# Designing a minibinder against a Lysinibacillus DUF2642 protein

The surface this binder covers on its target, a DUF2642 domain-containing protein from Lysinibacillus, centers on an exposed β-strand, with loops and short helices around it. The binder, 85 residues long, lays its own fifth strand alongside, pairing backbone to backbone.

Target sequence: MKVKRLVLANGDEYEDVELFNNIPQEVDSVAPGQFIGVNASNYTVFLQREMIISLQVAQTFKVISS

Starting binder: MTFAELLREIARRNPKVRVIEDSGERTLYEFNVTVDGIPYTAILQVRRDGSLFLTLKRRVGGRLEEFIMPVDRETARRLLVDAEN

A model of the two together, with the target as the first chain:
């Protein structure tokens, strides 16, 4: 899922990132709980669900003239 | 003494903990930890409202990976006491 803006509880913000749910099993060893993946070009961030404050899905806007 | 002041005193006494930011809105402590045999660079964030967050960073095959989570007070305190170099 492509996301235009993502705001976290710790105050971090991301723009133009992709969220994913197929988390590698070794991630479970870091901490208990569910993680959501965030992909950018040069890095990957795994977030516990409680970190997400707001999420703006990438918008495709179509102008329809008649 | 506030919990934030307690953490600051613990960090002051532990030379393995670095303060990489100390603003009116948050304090960031940087240190190393090992979790389940894997070394990470850790950043503990203490916000003005008392909320606590941990970021663990590692490199896997040249790609940066970060893990971000909320933590409770006891975990935050223990992290700073047991910090590694």
């Amino acid at each position: 899922m492509k996301v235009k803006r993502l705001v976290l509880a710790n105050g971090d913000e991301y723009e133009d990132v992709e969220l994913f749910n197929n988390i590698p099993q070794e991630v479970d060893s870091v901490a208990p709980g569910q993680f959501i993946g965030v992909n950018a070009s040069n890095y990957t961030v795994f977030l516990q669900r409680e970190m997400i404050i707001s999420l703006q899905v990438a918008q495709t806007f179509k102008v329809i003239s008649s | 003494m506030t919990f934030a002041e307690l953490l600051r005193e613990i960090a002051r006494r532990n030379p393995k903990v670095r303060v990489i930011e100390d603003s009116g809105e948050r304090t960031l402590y940087e240190f190393n930890v090992t979790v389940d045999g894997i070394p990470y660079t850790a950043i503990l964030q203490v916000r003005r409202d008392g909320s606590l967050f941990l970021t663990l960073k590692r490199r896997v095959g040249g790609r940066l990976e970060e893990f971000i989570m909320p933590v409770d007070r006891e975990t935050a305190r223990r992290l700073l006491v047991d910090a590694e170099n």

Every structure here is computed, and each effect on binding is a judgment drawn from a model's assessment of the interface rather than from measurement.

## The paired strand and its flanks

The first design puts leucine in place of the binder's Gln45, tyrosine in place of Phe53, tryptophan in place of Phe67 and glutamate in place of Met69. Predicted affinity is essentially unchanged. Tyr53 keeps the ring's contacts with the target's Ala9, Asn10 and Met51 and adds a hydrogen bond to Ala9's backbone, while Leu45 cannot make glutamine's bond to Asn10. Gains and losses may cancel, and the starting design stays.

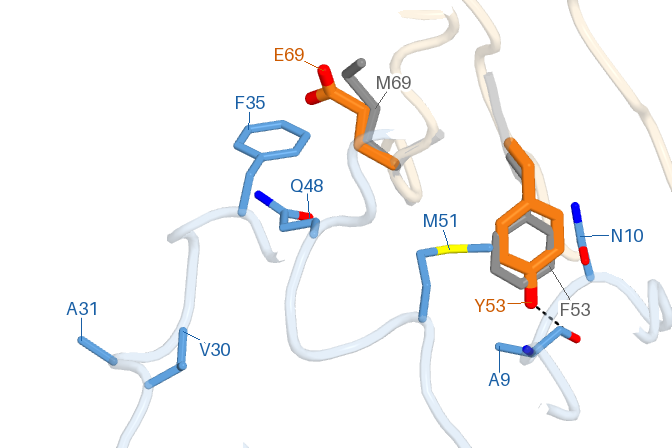
Tyrosine in place of Phe53 and glutamate in place of Met69 near the target's Ala9, Asn10, Phe35 and Gln48, with old side chains gray, new ones orange and target residues blue. Only one of the repeated predictions is pictured each time, with dashes for its possible hydrogen bonds; the text goes by what most predictions agree on, which may be fewer bonds.

With valine in place of the binder's Phe53 and threonine in place of Phe67, predicted affinity is much lower. Val53 falls short of the target's Ala9, and Thr67 touches Phe35 and Phe46 but loses Val27 and Val30. Either missing ring could be responsible.

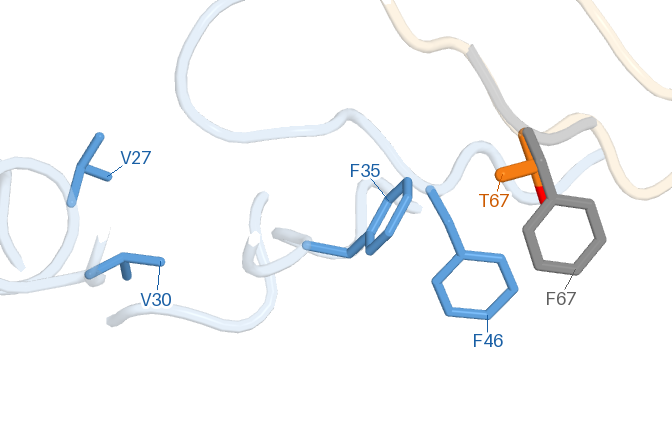
Threonine in place of Phe67, beside the target's Val27, Val30, Phe35 and Phe46.

Lysine in place of the binder's Ile68 raises predicted affinity. Isoleucine lay against the target's Val45, Leu47 and Met51. Lysine retains the first two and the backbone pairing with Phe46 and Gln48, while its charged tip forms a salt bridge with Asp12 and a hydrogen bond to Tyr14. A hydrocarbon stem with a positive end seems to suit this greasy patch and its polar rim. This becomes the best design so far.

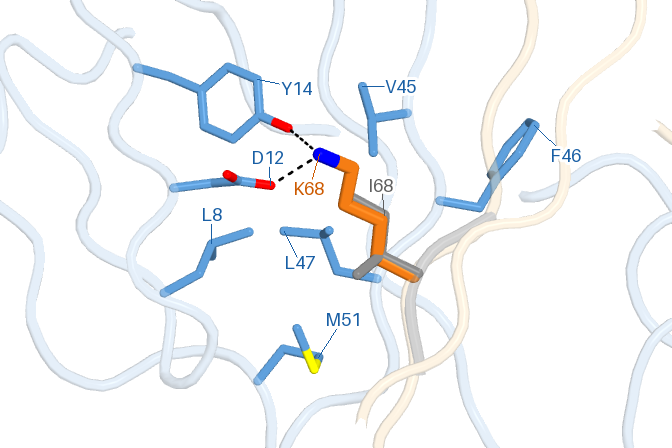
Lysine in place of Ile68, among the target's Asp12, Tyr14, Val45 and Leu47.

## The strand and the neighboring target loops

Next come tyrosine in place of the binder's Gln45, phenylalanine in place of Arg63, methionine in place of Phe67 and serine in place of Met69. This is expected to be a much weaker binder. Arg63 had hydrogen-bonded to the target's Thr44 and the backbone of Ala40, Ser41 and Tyr43, which phenylalanine's ring cannot do. The binder settles into a different pose, so its new contacts say little about the original site.

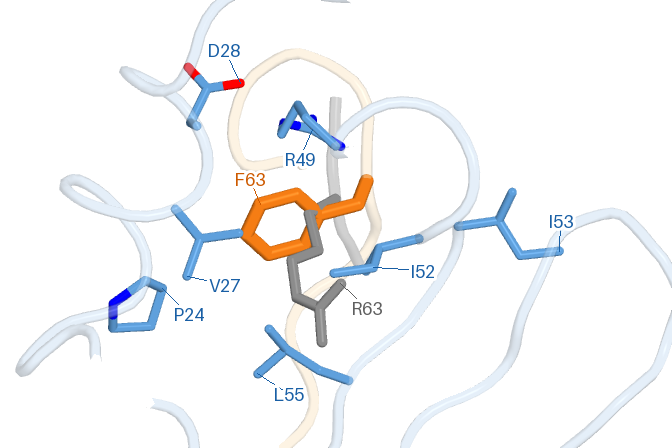
Phenylalanine in place of Arg63 near the target's Pro24, Val27 and Ile52, with the old binder laid onto the new pose.

Glutamate in place of the binder's Asp36, methionine in place of Arg47, isoleucine in place of Phe53 and asparagine in place of Lys68 together lower predicted affinity sharply. The model cannot place this binder reliably. Lys68's charge, Phe53's ring and Arg47's hydrogen bond to the target's Ala9 are all plausible losses.

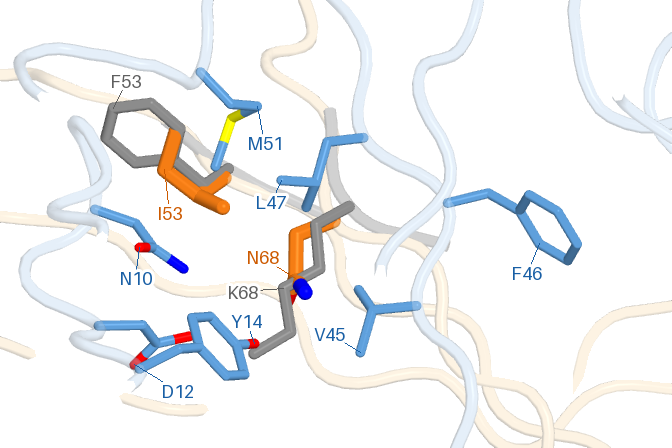
Asparagine in place of Lys68 and isoleucine in place of Phe53, laid onto the earlier pose near the target's Asn10, Asp12 and Tyr14.

Another design has leucine in place of the binder's Thr41, glutamate in place of Gln45, serine in place of Arg63 and proline in place of Glu66. Predicted affinity is far lower, and the pose is uncertain. Glu66 paired with the target's Thr44 and Phe46, and proline lacks the backbone NH that such pairing uses. Serine is also probably too short to replace arginine's bonds.

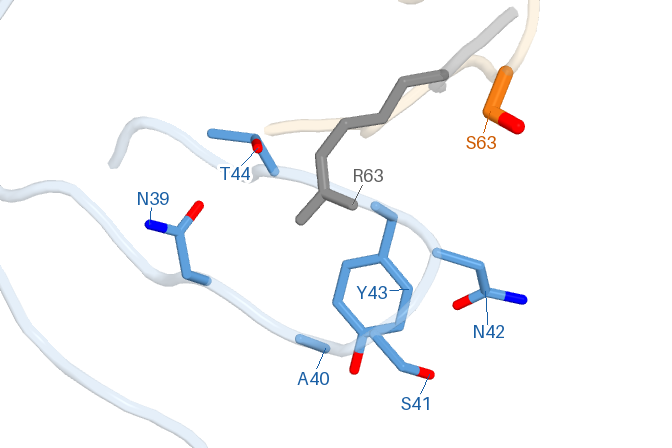
Serine in place of Arg63, laid onto the earlier pose beside target residues Asn39 to Thr44.

With leucine in place of the binder's Arg63, aspartate in place of Glu66, methionine in place of Phe67 and leucine in place of Lys68, predicted affinity decreases greatly. No trustworthy pose emerges. The leucines remove the hydrogen-bonding tips at both ends of the paired segment, though no edit is tested separately.

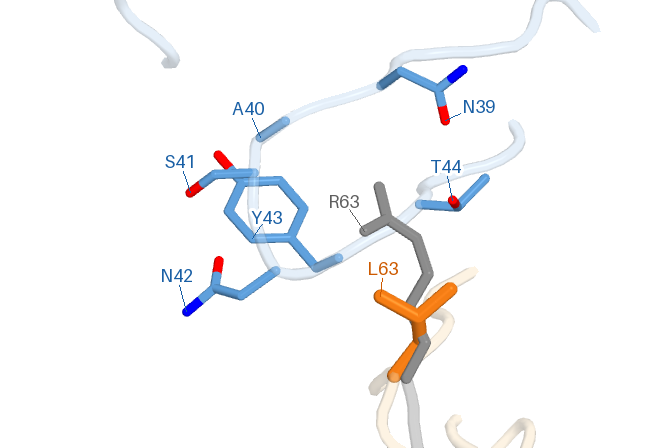
Leucine in place of Arg63, laid onto the earlier pose near the target's Ala40, Ser41 and Tyr43.

## The helix-facing side

Lysine in place of the binder's Val33, lysine in place of Asp36, aspartate in place of Glu66 and tryptophan in place of Phe67 give what is expected to be a stronger binder. Lys36 hydrogen-bonds to the target's Ser29, which aspartate only grazed. Trp67 offers a broader ring to the same Val27, Val30, Phe35 and Phe46, Asp66 preserves the backbone pairing, and Lys33 makes no lasting contact. The credit cannot be divided, and all four carry forward.

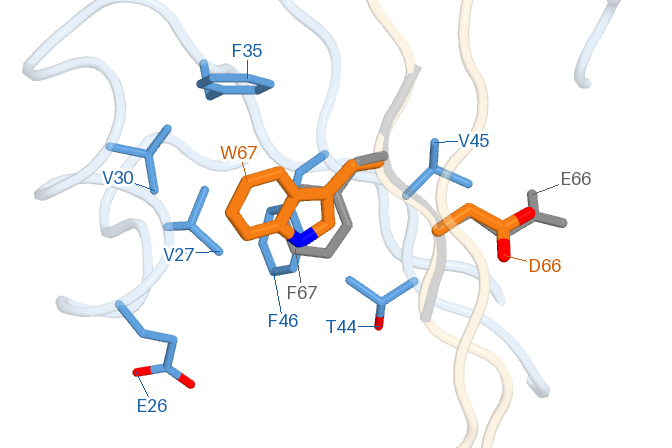
Tryptophan in place of Phe67 and aspartate in place of Glu66, near the target's Val27, Val30, Val45 and Phe46.

The next design has phenylalanine in place of the binder's Lys36, threonine in place of Arg47, glycine in place of Glu65 and alanine in place of Trp67. Predicted affinity falls steeply, leaving no dependable pose. Glu65 and Trp67 both rested on the target's Phe46, so shrinking them probably uncovers that ring. The side chains that bonded to Ser29 and Ala9 are gone too.

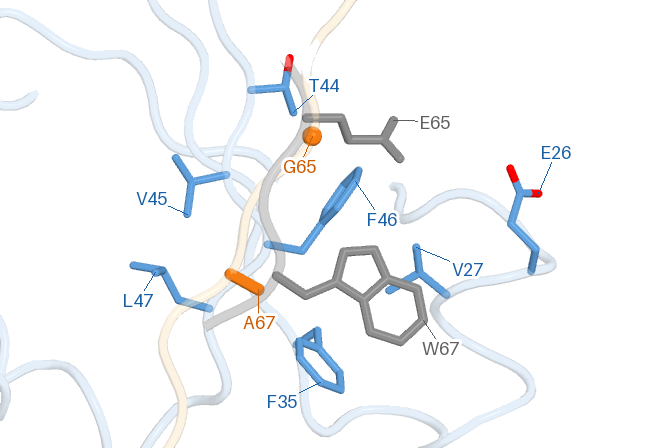
Alanine in place of Trp67 and glycine in place of Glu65, laid onto the earlier pose near the target's Val27, Phe35 and Phe46.

## The Ala9 loop and the strand's side chains

Methionine in place of the binder's Phe53 makes predicted affinity much lower. It still touches the target's Asn10 and Met51 but misses Ala9, and the binder also loses the hydrogen bonds from Gln45 to Asn10 and from Lys68 to Tyr14. The flat, rigid ring may help hold its neighbors in position.

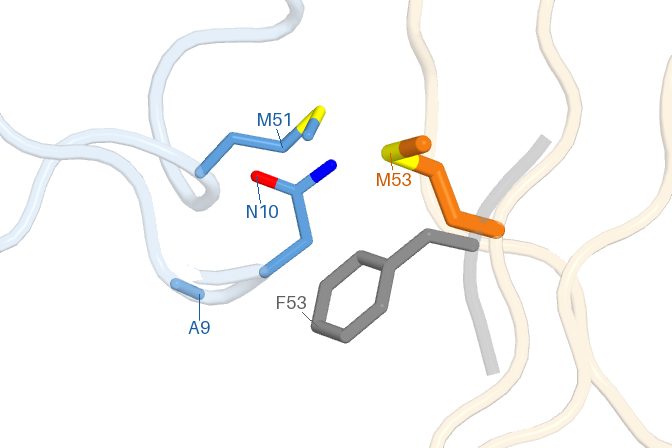
Methionine in place of Phe53, beside the target's Ala9, Asn10 and Met51.

Aspartate in place of the binder's Lys36, alanine in place of Asp66, phenylalanine in place of Trp67 and isoleucine in place of Lys68 produce a design expected to be a weaker binder. Backbone pairing survives, but the bonds to the target's Ser29, Asp12 and Tyr14 disappear. Ala66 also leaves Val45, and Phe67 leaves Val27 and Val30. Pairing alone apparently cannot compensate.

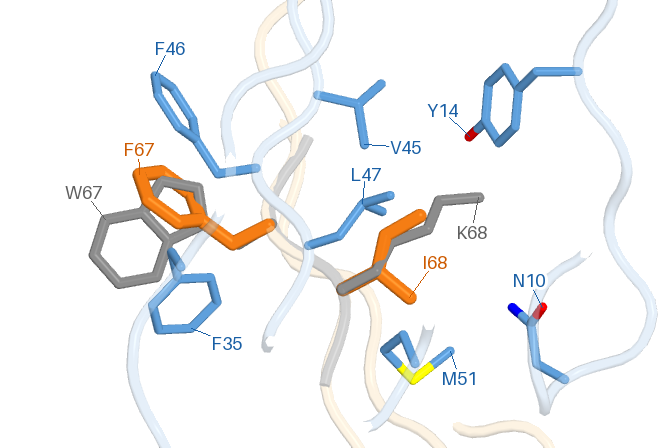
Isoleucine in place of Lys68 and phenylalanine in place of Trp67, near the target's Tyr14, Phe35, Phe46 and Leu47.

## The rim of the interface

With phenylalanine in place of the binder's Tyr40 and asparagine in place of Asp82, predicted affinity increases. Neither position touches the target steadily before or after. The binder's Ile38 now meets the target's Glu26, hinting at a small rearrangement, but the contacts do not really explain the gain. This is now the best design so far.

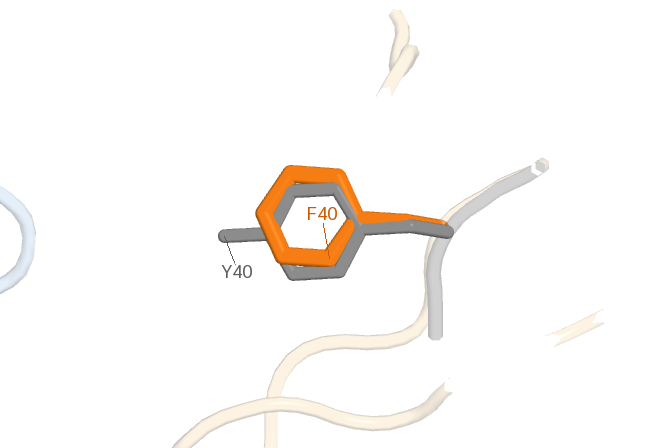
Phenylalanine in place of Tyr40, with no target residue close enough to be drawn.

Phenylalanine in place of the binder's Ile38 and tyrosine in place of Leu64 lower predicted affinity greatly. Ile38 lay against the target's Glu26, and Leu64 paired with Thr44 through its backbone. Larger rings might crowd these edges, but without a reliable pose that remains a guess.

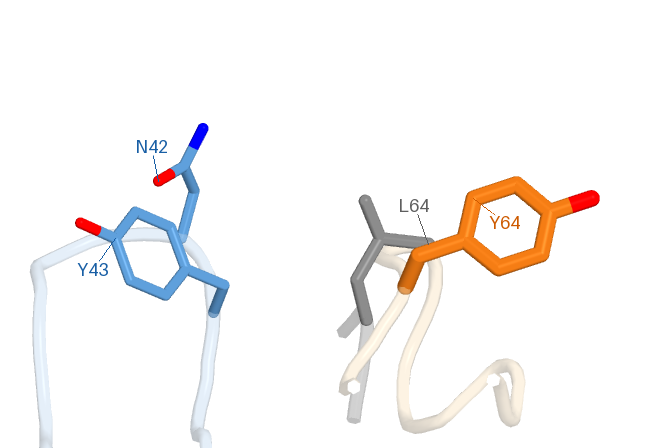
Tyrosine in place of Leu64, laid onto the earlier pose near the target's Asn42 and Tyr43.

## Along the paired strand

Methionine in place of the binder's Lys68 is expected to make a far weaker binder. It keeps the backbone pairing and adds contact with the target's Leu8 and Met51, but forfeits the bonds to Asp12 and Tyr14. Since the two side chains have similar reach, the charged tip probably matters more than extra hydrophobic contact.

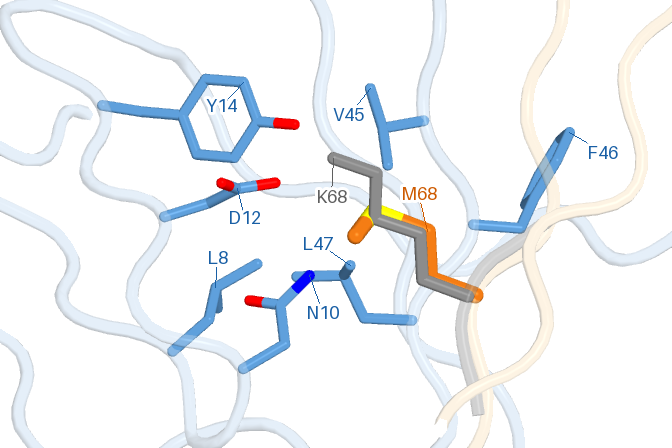
Methionine in place of Lys68, among the target's Leu8, Asp12, Tyr14 and Leu47.

Predicted affinity is far lower with proline in place of the binder's Asp66, phenylalanine in place of Trp67, isoleucine in place of Lys68 and aspartate in place of Met69. The binder's placement becomes uncertain. Proline again removes a backbone donor from the pairing, and isoleucine cannot form the salt bridge to the target's Asp12. Both may contribute.

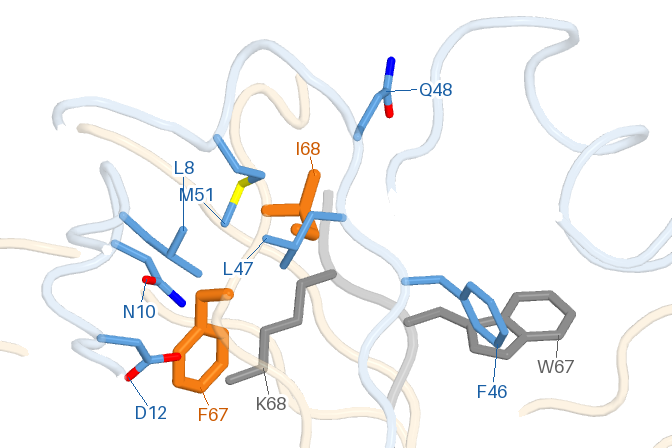
Isoleucine in place of Lys68 and phenylalanine in place of Trp67, laid onto the earlier pose near the target's Asp12, Phe46 and Leu47.

## The target loops on either side

Tryptophan in place of the binder's Arg63 decreases predicted affinity. The ring lies against the target's Ser41, Asn42 and Tyr43 but reproduces none of arginine's hydrogen bonds. This loop appears to favor a flexible side chain rich in donors.

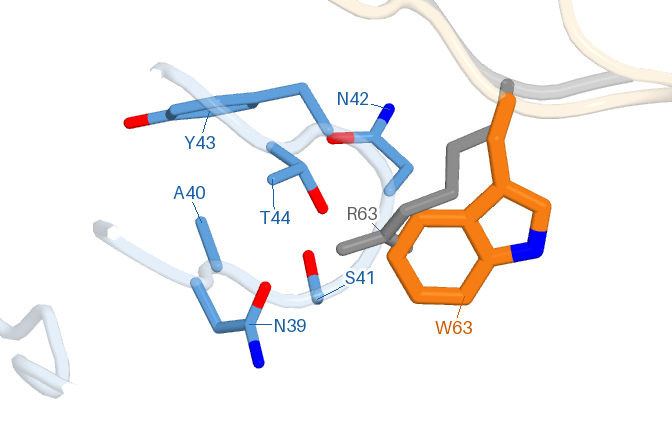
Tryptophan in place of Arg63, beside target residues Asn39 to Thr44.

With leucine in place of the binder's Phe53, predicted affinity is much lower. Like methionine, leucine misses the target's Ala9, and the same hydrogen bonds to Asn10 and Tyr14 vanish. The binder's Trp67 also slips off the target's Val30. Hydrophobicity alone seems insufficient here.

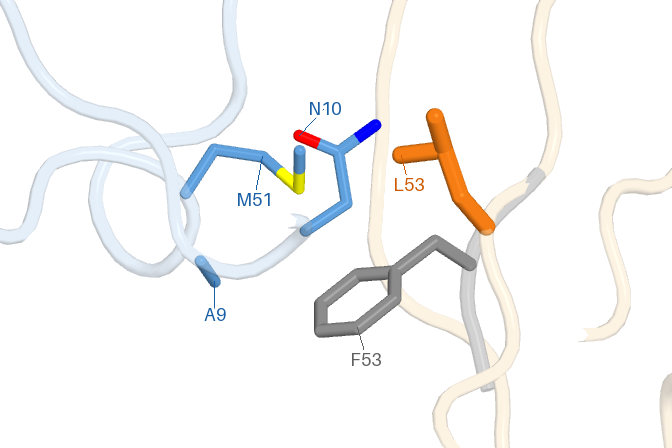
Leucine in place of Phe53, beside the target's Ala9, Asn10 and Met51.

## What this surface favors

The best design overall carries Lys33, Lys36, Phe40, Asp66, Trp67, Lys68 and Asn82. Its interface is modelled with confidence, and its predicted affinity is far higher than the starting binder's.

Final binder: MTFAELLREIARRNPKVRVIEDSGERTLYEFNKTVKGIPFTAILQVRRDGSLFLTLKRRVGGRLEDWKMPVDRETARRLLVNAEN

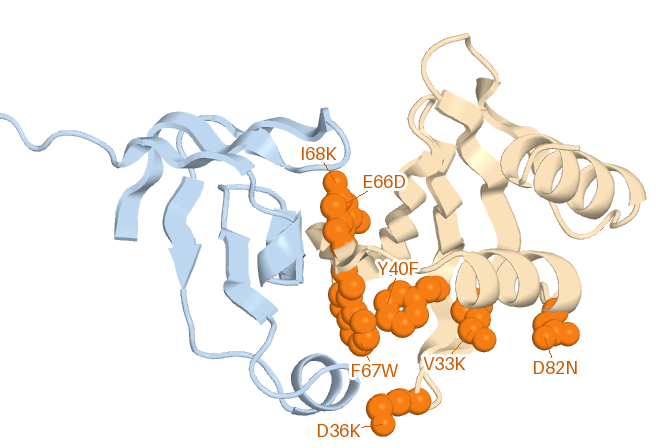
The final complex, with the target pale blue, the binder pale orange and side chains that differ from the start as orange spheres.

The predictions favor a binder strand whose residues 64, 66 and 68 pair with the backbone of the target's Thr44, Phe46 and Gln48. Single edits give the clearest support for three binder side chains: lysine at 68 for the target's Asp12 and Tyr14, arginine at 63 for the stretch from Ala40 to Thr44, and an aromatic ring at 53 against Ala9, Asn10 and Met51. A large aromatic at 67, covering the target's Val27, Val30 and Phe46, also appears favored, though that evidence comes only from combined edits.

The predictions argue against non-aromatic replacements at binder position 53 and against trading the charged tips at 63 or 68 for hydrophobic bulk. Less certainly, they disfavor small residues at 67 and proline at 66, in the middle of the paired strand.